Ranking minibinder variants against a bacterial deaminase-reductase domain protein

Target sequence: MTTHFYTATSLDGFIATTEHSLEWLFAQDFDMEGPMAYPAFVDGIGALVMGASTYEWLLRSGEPWGYTQPTWVLTHRELHIPKGADIRLTQAGIVQVHEEMTAAAGGKDLWIAGGGGVAAEFAAAGLLDEVWIQYAPVMLGAGQPLFTGRLDLELVDSARNRDFLCGRYRVRRASTGEAPATRLLDES

Starting binder sequence: GKMPFTRERVDELMRQMREIARNGADPFRQIKERMIRFFREMDFRGLSPENEKLFTTLMHTLRFMALQQGDDEVYEEMQRLVEEDRAQ

The two are predicted to dock like this:
Amino acid sequence: MTTHFYTATSLDGFIATTEHSLEWLFAQDFDMEGPMAYPAFVDGIGALVMGASTYEWLLRSGEPWGYTQPTWVLTHRELHIPKGADIRLTQAGIVQVHEEMTAAAGGKDLWIAGGGGVAAEFAAAGLLDEVWIQYAPVMLGAGQPLFTGRLDLELVDSARNRDFLCGRYRVRRASTGEAPATRLLDES
Amino acid sequence: GKMPFTRERVDELMRQMREIARNGADPFRQIKERMIRFFREMDFRGLSPENEKLFTTLMHTLRFMALQQGDDEVYEEMQRLVEEDRAQ
């Protein structure tokens, strides 16, 4: 059972722009069936989680809901649930949500679909295991950052998908036995 | 009539969208229009198992790209067109 954060980014670390954002990603040459591509990734996912902002963004796209997996939405509000969607609005803490997702995932993995803030909450709880980054060969210079805050990673696997540099990283956990001086240098 | 859904036509769609993204005067709009036209032109009925997998791969790819960019109107229209085609 592995909990993943999977995204594409500019080489300089932006996942979206305030400009015509489709251009920067659609301009790139990649193989949809290549290594670490999204279709193969999502096929291994049994449950999703997202924040209310990401969910409301997806709701504005209308019906039908685009995911067949059970999906947890972290919110205190009652929000519309599209017909046929398995959406679970919850006020539960991250640990409980992770347990519920695991139970529902049917032995498949978990995906934090959005955004960097929810991913950071799972990381802080020790419940984010892997980060998958598809680096497009473009510098955007500004936009939505890939991740806010500090996350130490270990490269587990990498591949080239035509013009993309693709990496799969394990999230490194702090050791309780390590000297505190190196931890003091880890500020974001 | 509608055209057969094939890998060659999917590859051509992807190439055309890249060209629009690189060279178009209004690439955001032109890419959306090209996607919608593709799904209007293709016949999705009776696909082989291989082409069902290709279709699933394409839909996941386009959905992820739309989600990444925060614009799902094109994806929603594509799904509507496929459902209408398969219902006939």

The target is a bacterial bifunctional deaminase-reductase C-terminal domain-containing protein, and the binder is an 88-residue design with four helices. The site centers on the target's hydrophobic Leu22, Leu25, Phe26, Phe30 and Met32. Binder helix 3 runs across this patch, helix 2 covers the Leu22 and Phe26 end, and helix 1 adds packing and salt bridges to target Asp29 and Glu33. All structures and outcomes here are computed rather than measured, so real binding may differ.

1. What does Phe64Asn + Glu76His do? Binder Phe64 rests against target Tyr6, Thr7, Ala8 and Tyr38, while Glu76 grazes target Ser61 and Gly62. Result: the mutant ranks lower than the starting design and is dropped. It has no reliable placement on the target. Losing a well-packed aromatic ring is the likely cause, though the two replacements are not tested separately.

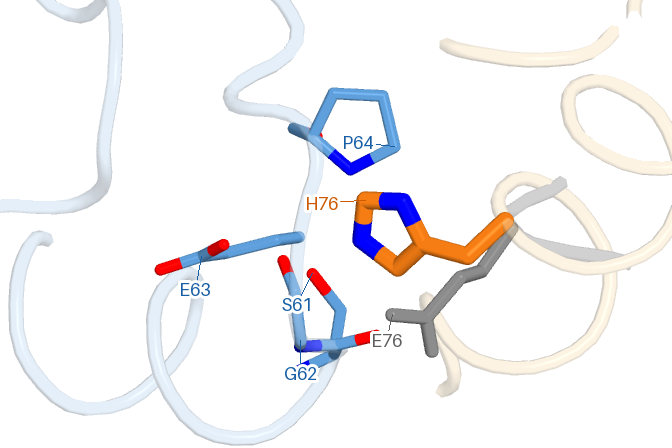
Glu76His overlaid on the starting pose near target Ser61, Gly62, Glu63 and Pro64, with the old side chain gray, the new one orange and target residues blue. Only one of the repeated predictions is pictured each time, with dashes for its possible hydrogen bonds; a bond that most other predictions lack is treated as absent in the text.

2. How does Arg7Gly + Phe28Trp fare? In helix 1, Arg7 forms a salt bridge with target Glu33, and in helix 2, Phe28 leans on target Leu22. Result: it scores far below the starting design. No dependable bound structure emerges. Glycine gives up the charge pair and may loosen the helix, while tryptophan may be too bulky.

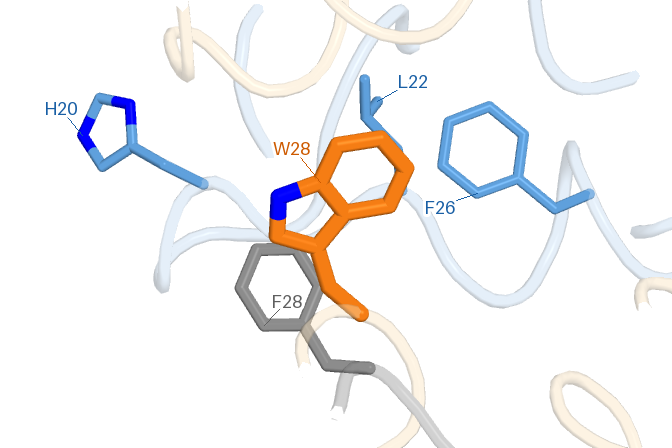
Phe28Trp beside target His20, Leu22 and Phe26.

3. What about Gln68Leu + Glu76Gln? Gln68, in helix 3, hydrogen-bonds to target Thr7 and the backbone of Ala8 and Ile15. Glu76, in helix 4, lightly touches target Ser61 and Gly62. Result: predicted binding is about unchanged, and the starting design stays. Leucine loses those bonds and only brushes target Leu22 and Leu25, but Gln76 bonds to the target backbone at Gly62 and Pro64. Loss and gain may cancel.

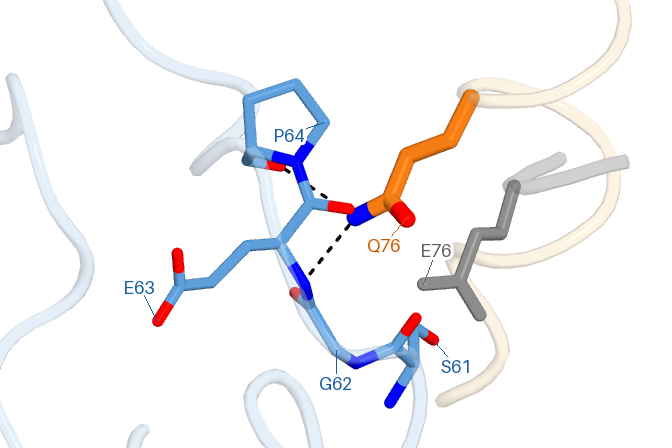
Glu76Gln with target Ser61, Gly62, Glu63 and Pro64.

4. Does Arg22Asn + Glu76Lys change the ranking? Binder Arg22 lies against target Ala27 and bonds to its backbone, and Glu76 skims target Ser61 and Gly62. Result: the mutant is roughly level with the starting design and is not kept. Asn22 preserves the backbone bond, and Lys76 bonds to the target backbone at Leu58 and Gly62. Position 76 seems to accept either charge.

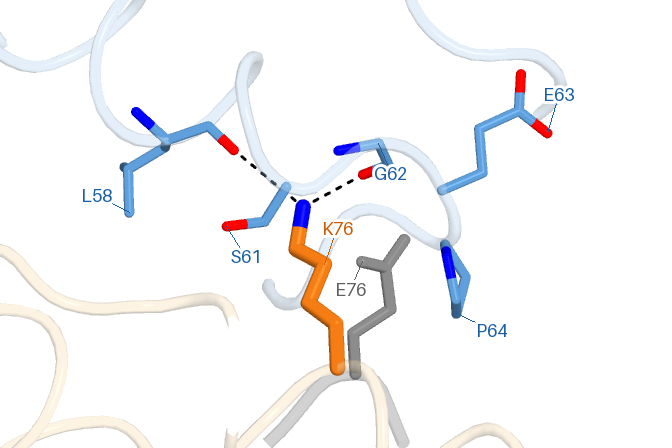
Glu76Lys near target Leu58, Ser61 and Gly62.

5. What follows from Leu58Lys + Glu83Gln? The binder's Leu58 contacts target Met32, and its Glu83 just reaches target Pro64. Result: predicted binding is greatly reduced relative to the starting design. The complex cannot be modelled with confidence. A charge placed against hydrophobic methionine is a likelier culprit than the mild change at position 83.

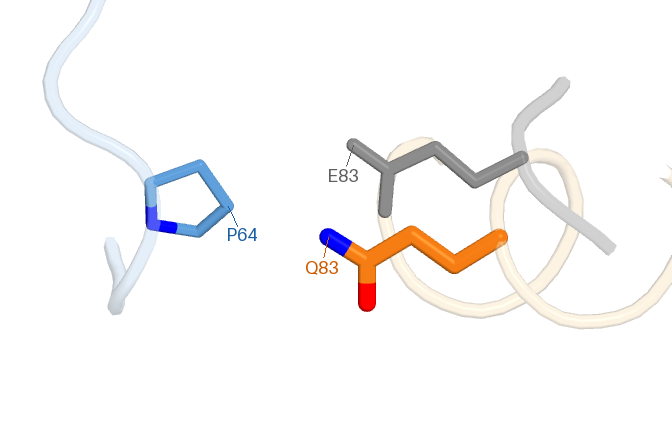
Glu83Gln next to target Pro64.

6. Where does Ala66Leu + Asp71His rank? Neither Ala66 in helix 3 nor Asp71 in the following loop touches the target consistently. Result: it ranks far higher and becomes the best design so far. Leu66 packs against target Leu22 and Phe26, while His71 meets target Leu22 and bonds to the backbone of His20. Engaging two idle positions probably outweighs losses nearby, including binder Gln68's bond to target Thr7.

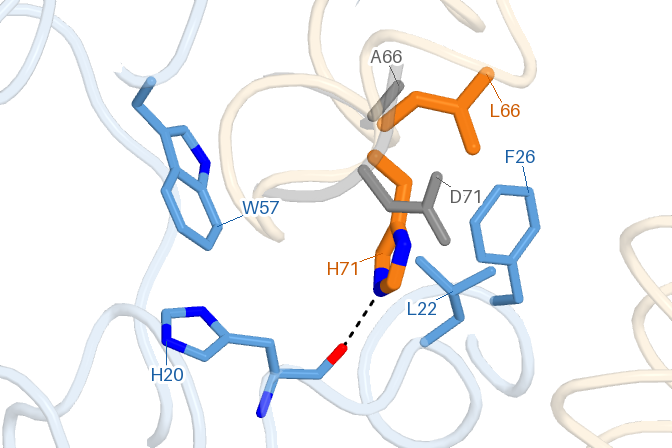
Ala66Leu + Asp71His among target His20, Leu22, Phe26 and Trp57.

7. What happens with Ala21Val + His71Gln? Binder Ala21 sits against target Glu23, Phe26 and Ala27, and His71 engages target His20 and Leu22. Result: the mutant scores below the best design so far and is set aside. Gln71 retains both contacts, but Val21 loses target Phe26, and binder Arg22 no longer rests on target Ala27. This suggests that branched valine fits poorly where helix 1 approaches the target, although losing the histidine ring may also matter.

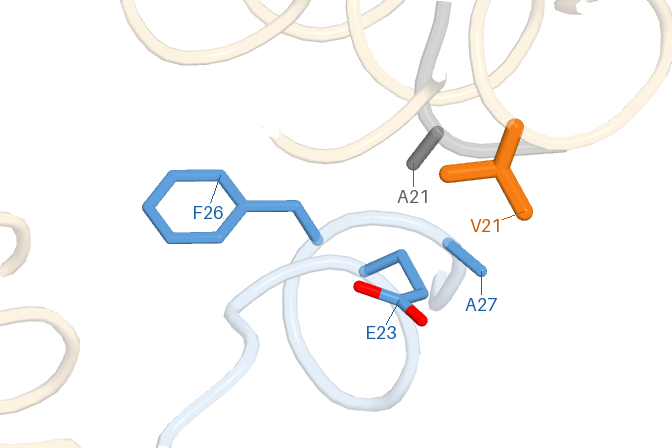
Ala21Val facing target Glu23, Phe26 and Ala27.

8. How does Pro27His + Leu66Tyr compare? Pro27, in helix 2, touches target Glu23, and Leu66 covers target Leu22 and Phe26. Result: it falls far below the best design so far. Both new residues keep these partners, and binder Gln69 loses a hydrogen bond to target Trp24. The contacts do little to explain so large a drop. Tyrosine may crowd the site, or proline may help shape the start of its helix.

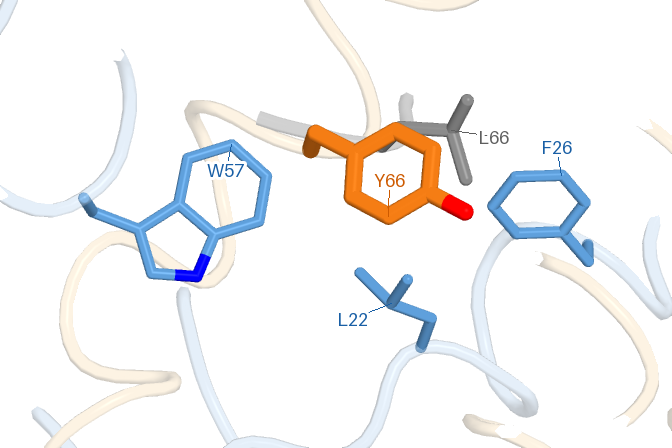
Leu66Tyr with target Leu22, Phe26 and Trp57.

9. What is the effect of Gln69Thr + Asp72Met? Binder Gln69 bonds to target Trp24 and the Ile15 backbone, and also touches target Ala16 and Leu22. Asp72, in helix 4, lies against target Leu58 and Ser61. Result: predicted binding is greatly improved, and both replacements are carried forward. Thr69 trades the hydrogen bonds for packing with target Leu22 and Leu25, Met72 contacts target Ser61, and binder Arg63 gains a bond to the backbone of target Gly66. A shorter residue may settle better among the leucines, and methionine may avoid the cost of partly burying a charge.

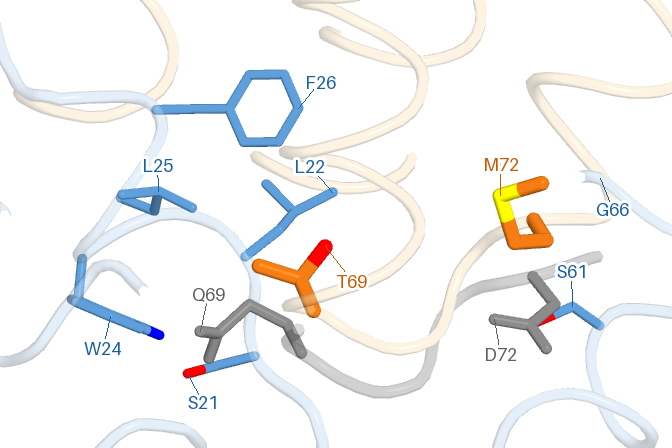
Gln69Thr + Asp72Met near target Leu22, Trp24, Leu25 and Ser61.

10. Does Thr57Val + Arg63Gln make a difference? In helix 3, Thr57 touches target Met32 and Pro39, and Arg63 bonds to the backbone of target Gly66. Result: the ranking hardly moves, so the best design so far stands. Val57 keeps threonine's partners and adds target Glu33, while Gln63 maintains the backbone bond and meets target Tyr67. Each seems to do its predecessor's job.

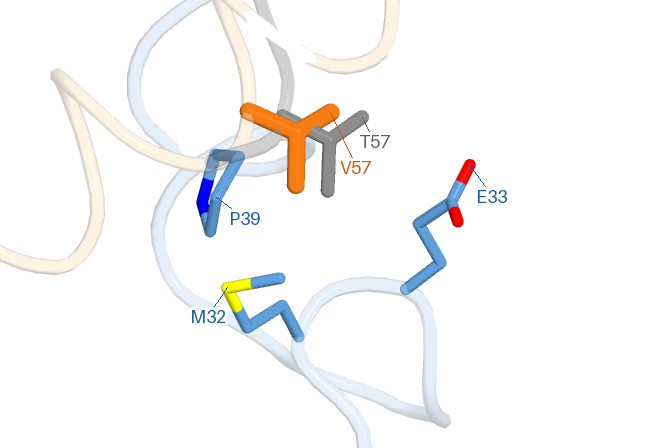
Thr57Val beside target Met32, Glu33 and Pro39.

11. What does Ile31His + Glu73Leu bring? Ile31, in helix 2, presses on target Leu22 and Phe26, and Glu73 shares a backbone-to-backbone hydrogen bond with target Ser61. Result: the mutant ranks far lower than the best design so far. His31 only grazes target Glu23, and Leu73 only brushes target Ser61 and Glu63. Helix 1 also loses contacts, including Arg22's salt bridge with target Asp163. A polar ring on the hydrophobic patch plausibly unsettles this whole side, though Leu73 may contribute.

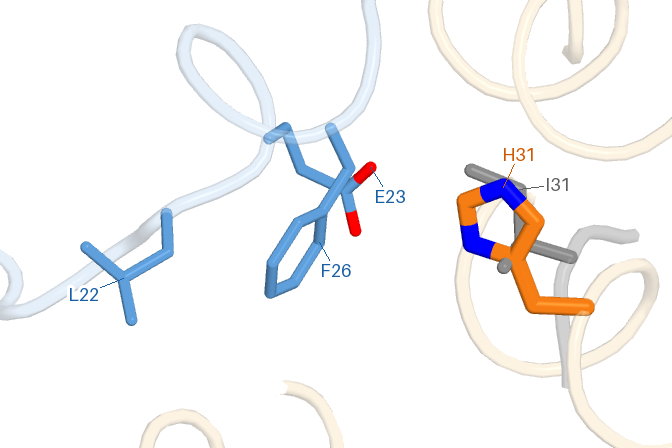
Ile31His with target Leu22, Glu23 and Phe26.

12. How about Thr69Ser + Glu76Ala? Binder Thr69 contacts target Leu22 and Leu25, and Glu76 now rests on target Glu63 and Pro64. Result: predicted binding is essentially unchanged, and the mutant is not adopted. Ser69 keeps only target Leu22, and Ala76 has no lasting contact. Apparently neither threonine's methyl group nor the glutamate is essential.

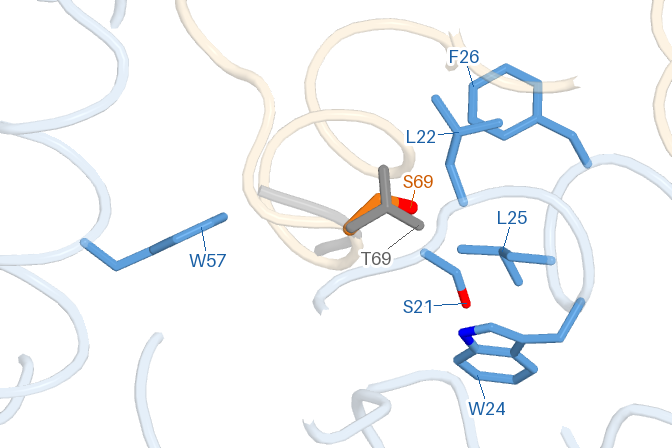
Thr69Ser near target Ser21, Leu22, Trp24 and Leu25.

13. Where does Thr57Ile + Leu67Arg land? Binder Thr57 lies on target Met32 and Pro39, and Leu67 on target Leu58 and Tyr67. Result: it scores about even with the best design so far, which is retained. Ile57 adds target Glu33, while Arg67 still touches target Leu58 and bonds to the backbone of Ala113. Arginine's long stem may stand in for leucine while its tip finds a polar partner.

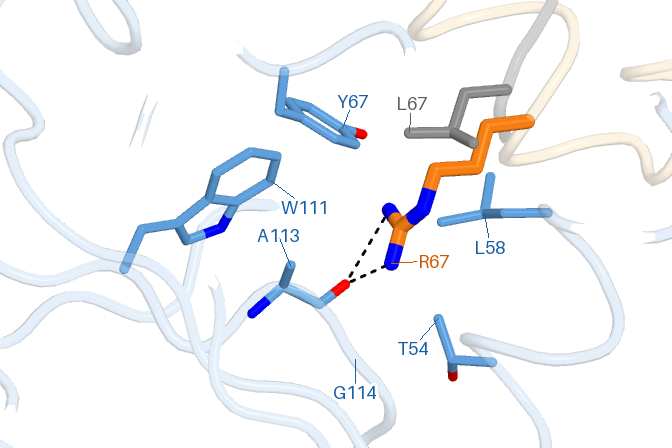
Leu67Arg among target Thr54, Leu58, Tyr67 and Ala113.

14. What comes of Pro27Ser + Ile31Glu? Binder Pro27 meets target Glu23, and Ile31 meets target Leu22 and Phe26. Result: predicted binding is sharply reduced, and the pair is dropped. Ser27 scarcely reaches target Glu23, while Glu31 stays against both hydrophobic partners. Burying a negative charge there is probably costly, although losing the proline could also hurt.

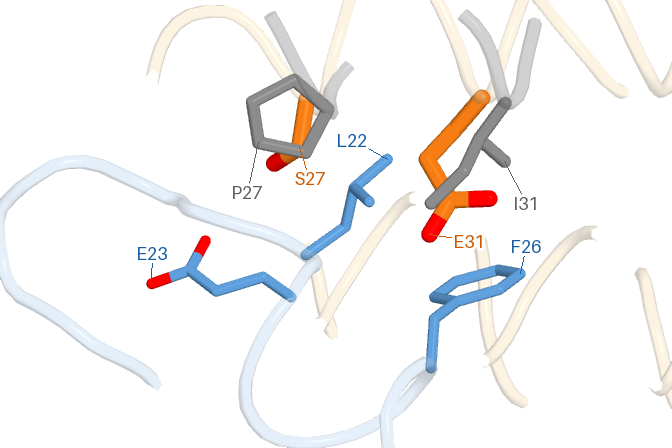
Pro27Ser + Ile31Glu beside target Leu22, Glu23 and Phe26.

15. How does Phe28Asp + Glu76Ala do? Binder Phe28 leans on target Leu22, and Glu76 on target Glu63 and Pro64. Result: the mutant scores above the best design so far and replaces it. Asp28 touches target Ser21 and Leu22 and bonds to the backbone of Leu22 and Glu23, while Ala76 contacts target Ser61. Aspartate suits the exposed backbone NH groups at the start of a helix, as the target offers here. It is the likelier source of the gain, since Glu76Ala also appears in the neutral mutant 12.

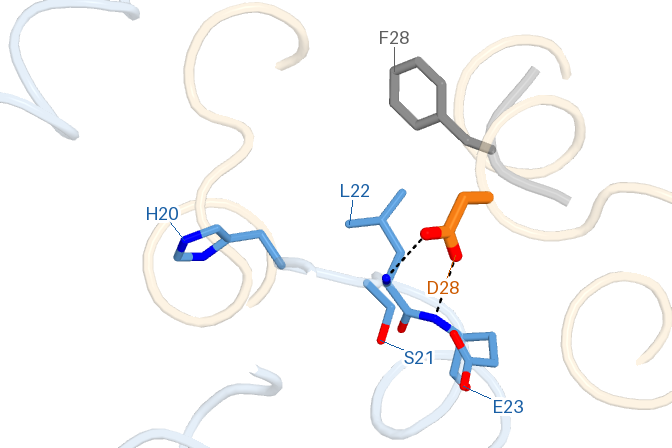
Phe28Asp with target His20, Ser21, Leu22 and Glu23.

The best design overall is mutant 15, which carries Phe28Asp + Ala66Leu + Gln69Thr + Asp71His + Asp72Met + Glu76Ala. It ranks far higher than the starting design, and its interface is predicted with confidence.

Final binder sequence: GKMPFTRERVDELMRQMREIARNGADPDRQIKERMIRFFREMDFRGLSPENEKLFTTLMHTLRFMLLQTGHMEVYAEMQRLVEEDRAQ

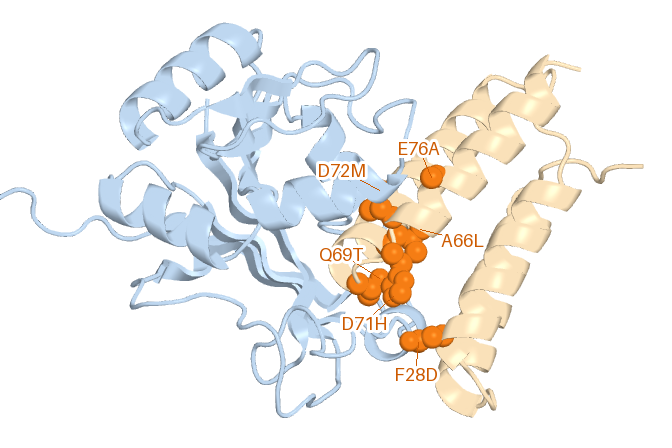
The whole final complex, with the target pale blue, the binder pale orange and side chains that differ from the start as orange spheres.

What does this target want from a binder? The predictions favor hydrophobic cover for target Leu22, Phe26 and Met32, supplied by binder Ile31, Leu58, Met65 and Leu66, along with the ring of binder Phe64 against target Tyr6 and Tyr38. Around that core, they favor side chains that bond to the target backbone, such as binder Asp28 and His71, together with a small residue at 69 and methionine at 72. Binder Ala21, Pro27 and the Arg7 salt bridge are worth keeping, whereas positions 57, 63, 67 and 76 appear more permissive.

Because replacements come in pairs, each single-position preference is an inference. With that caution, the predictions favor avoiding polar or charged residues at binder positions 31, 58 and 64, glycine at 7, and extra bulk such as valine at 21, tryptophan at 28 or tyrosine at 66.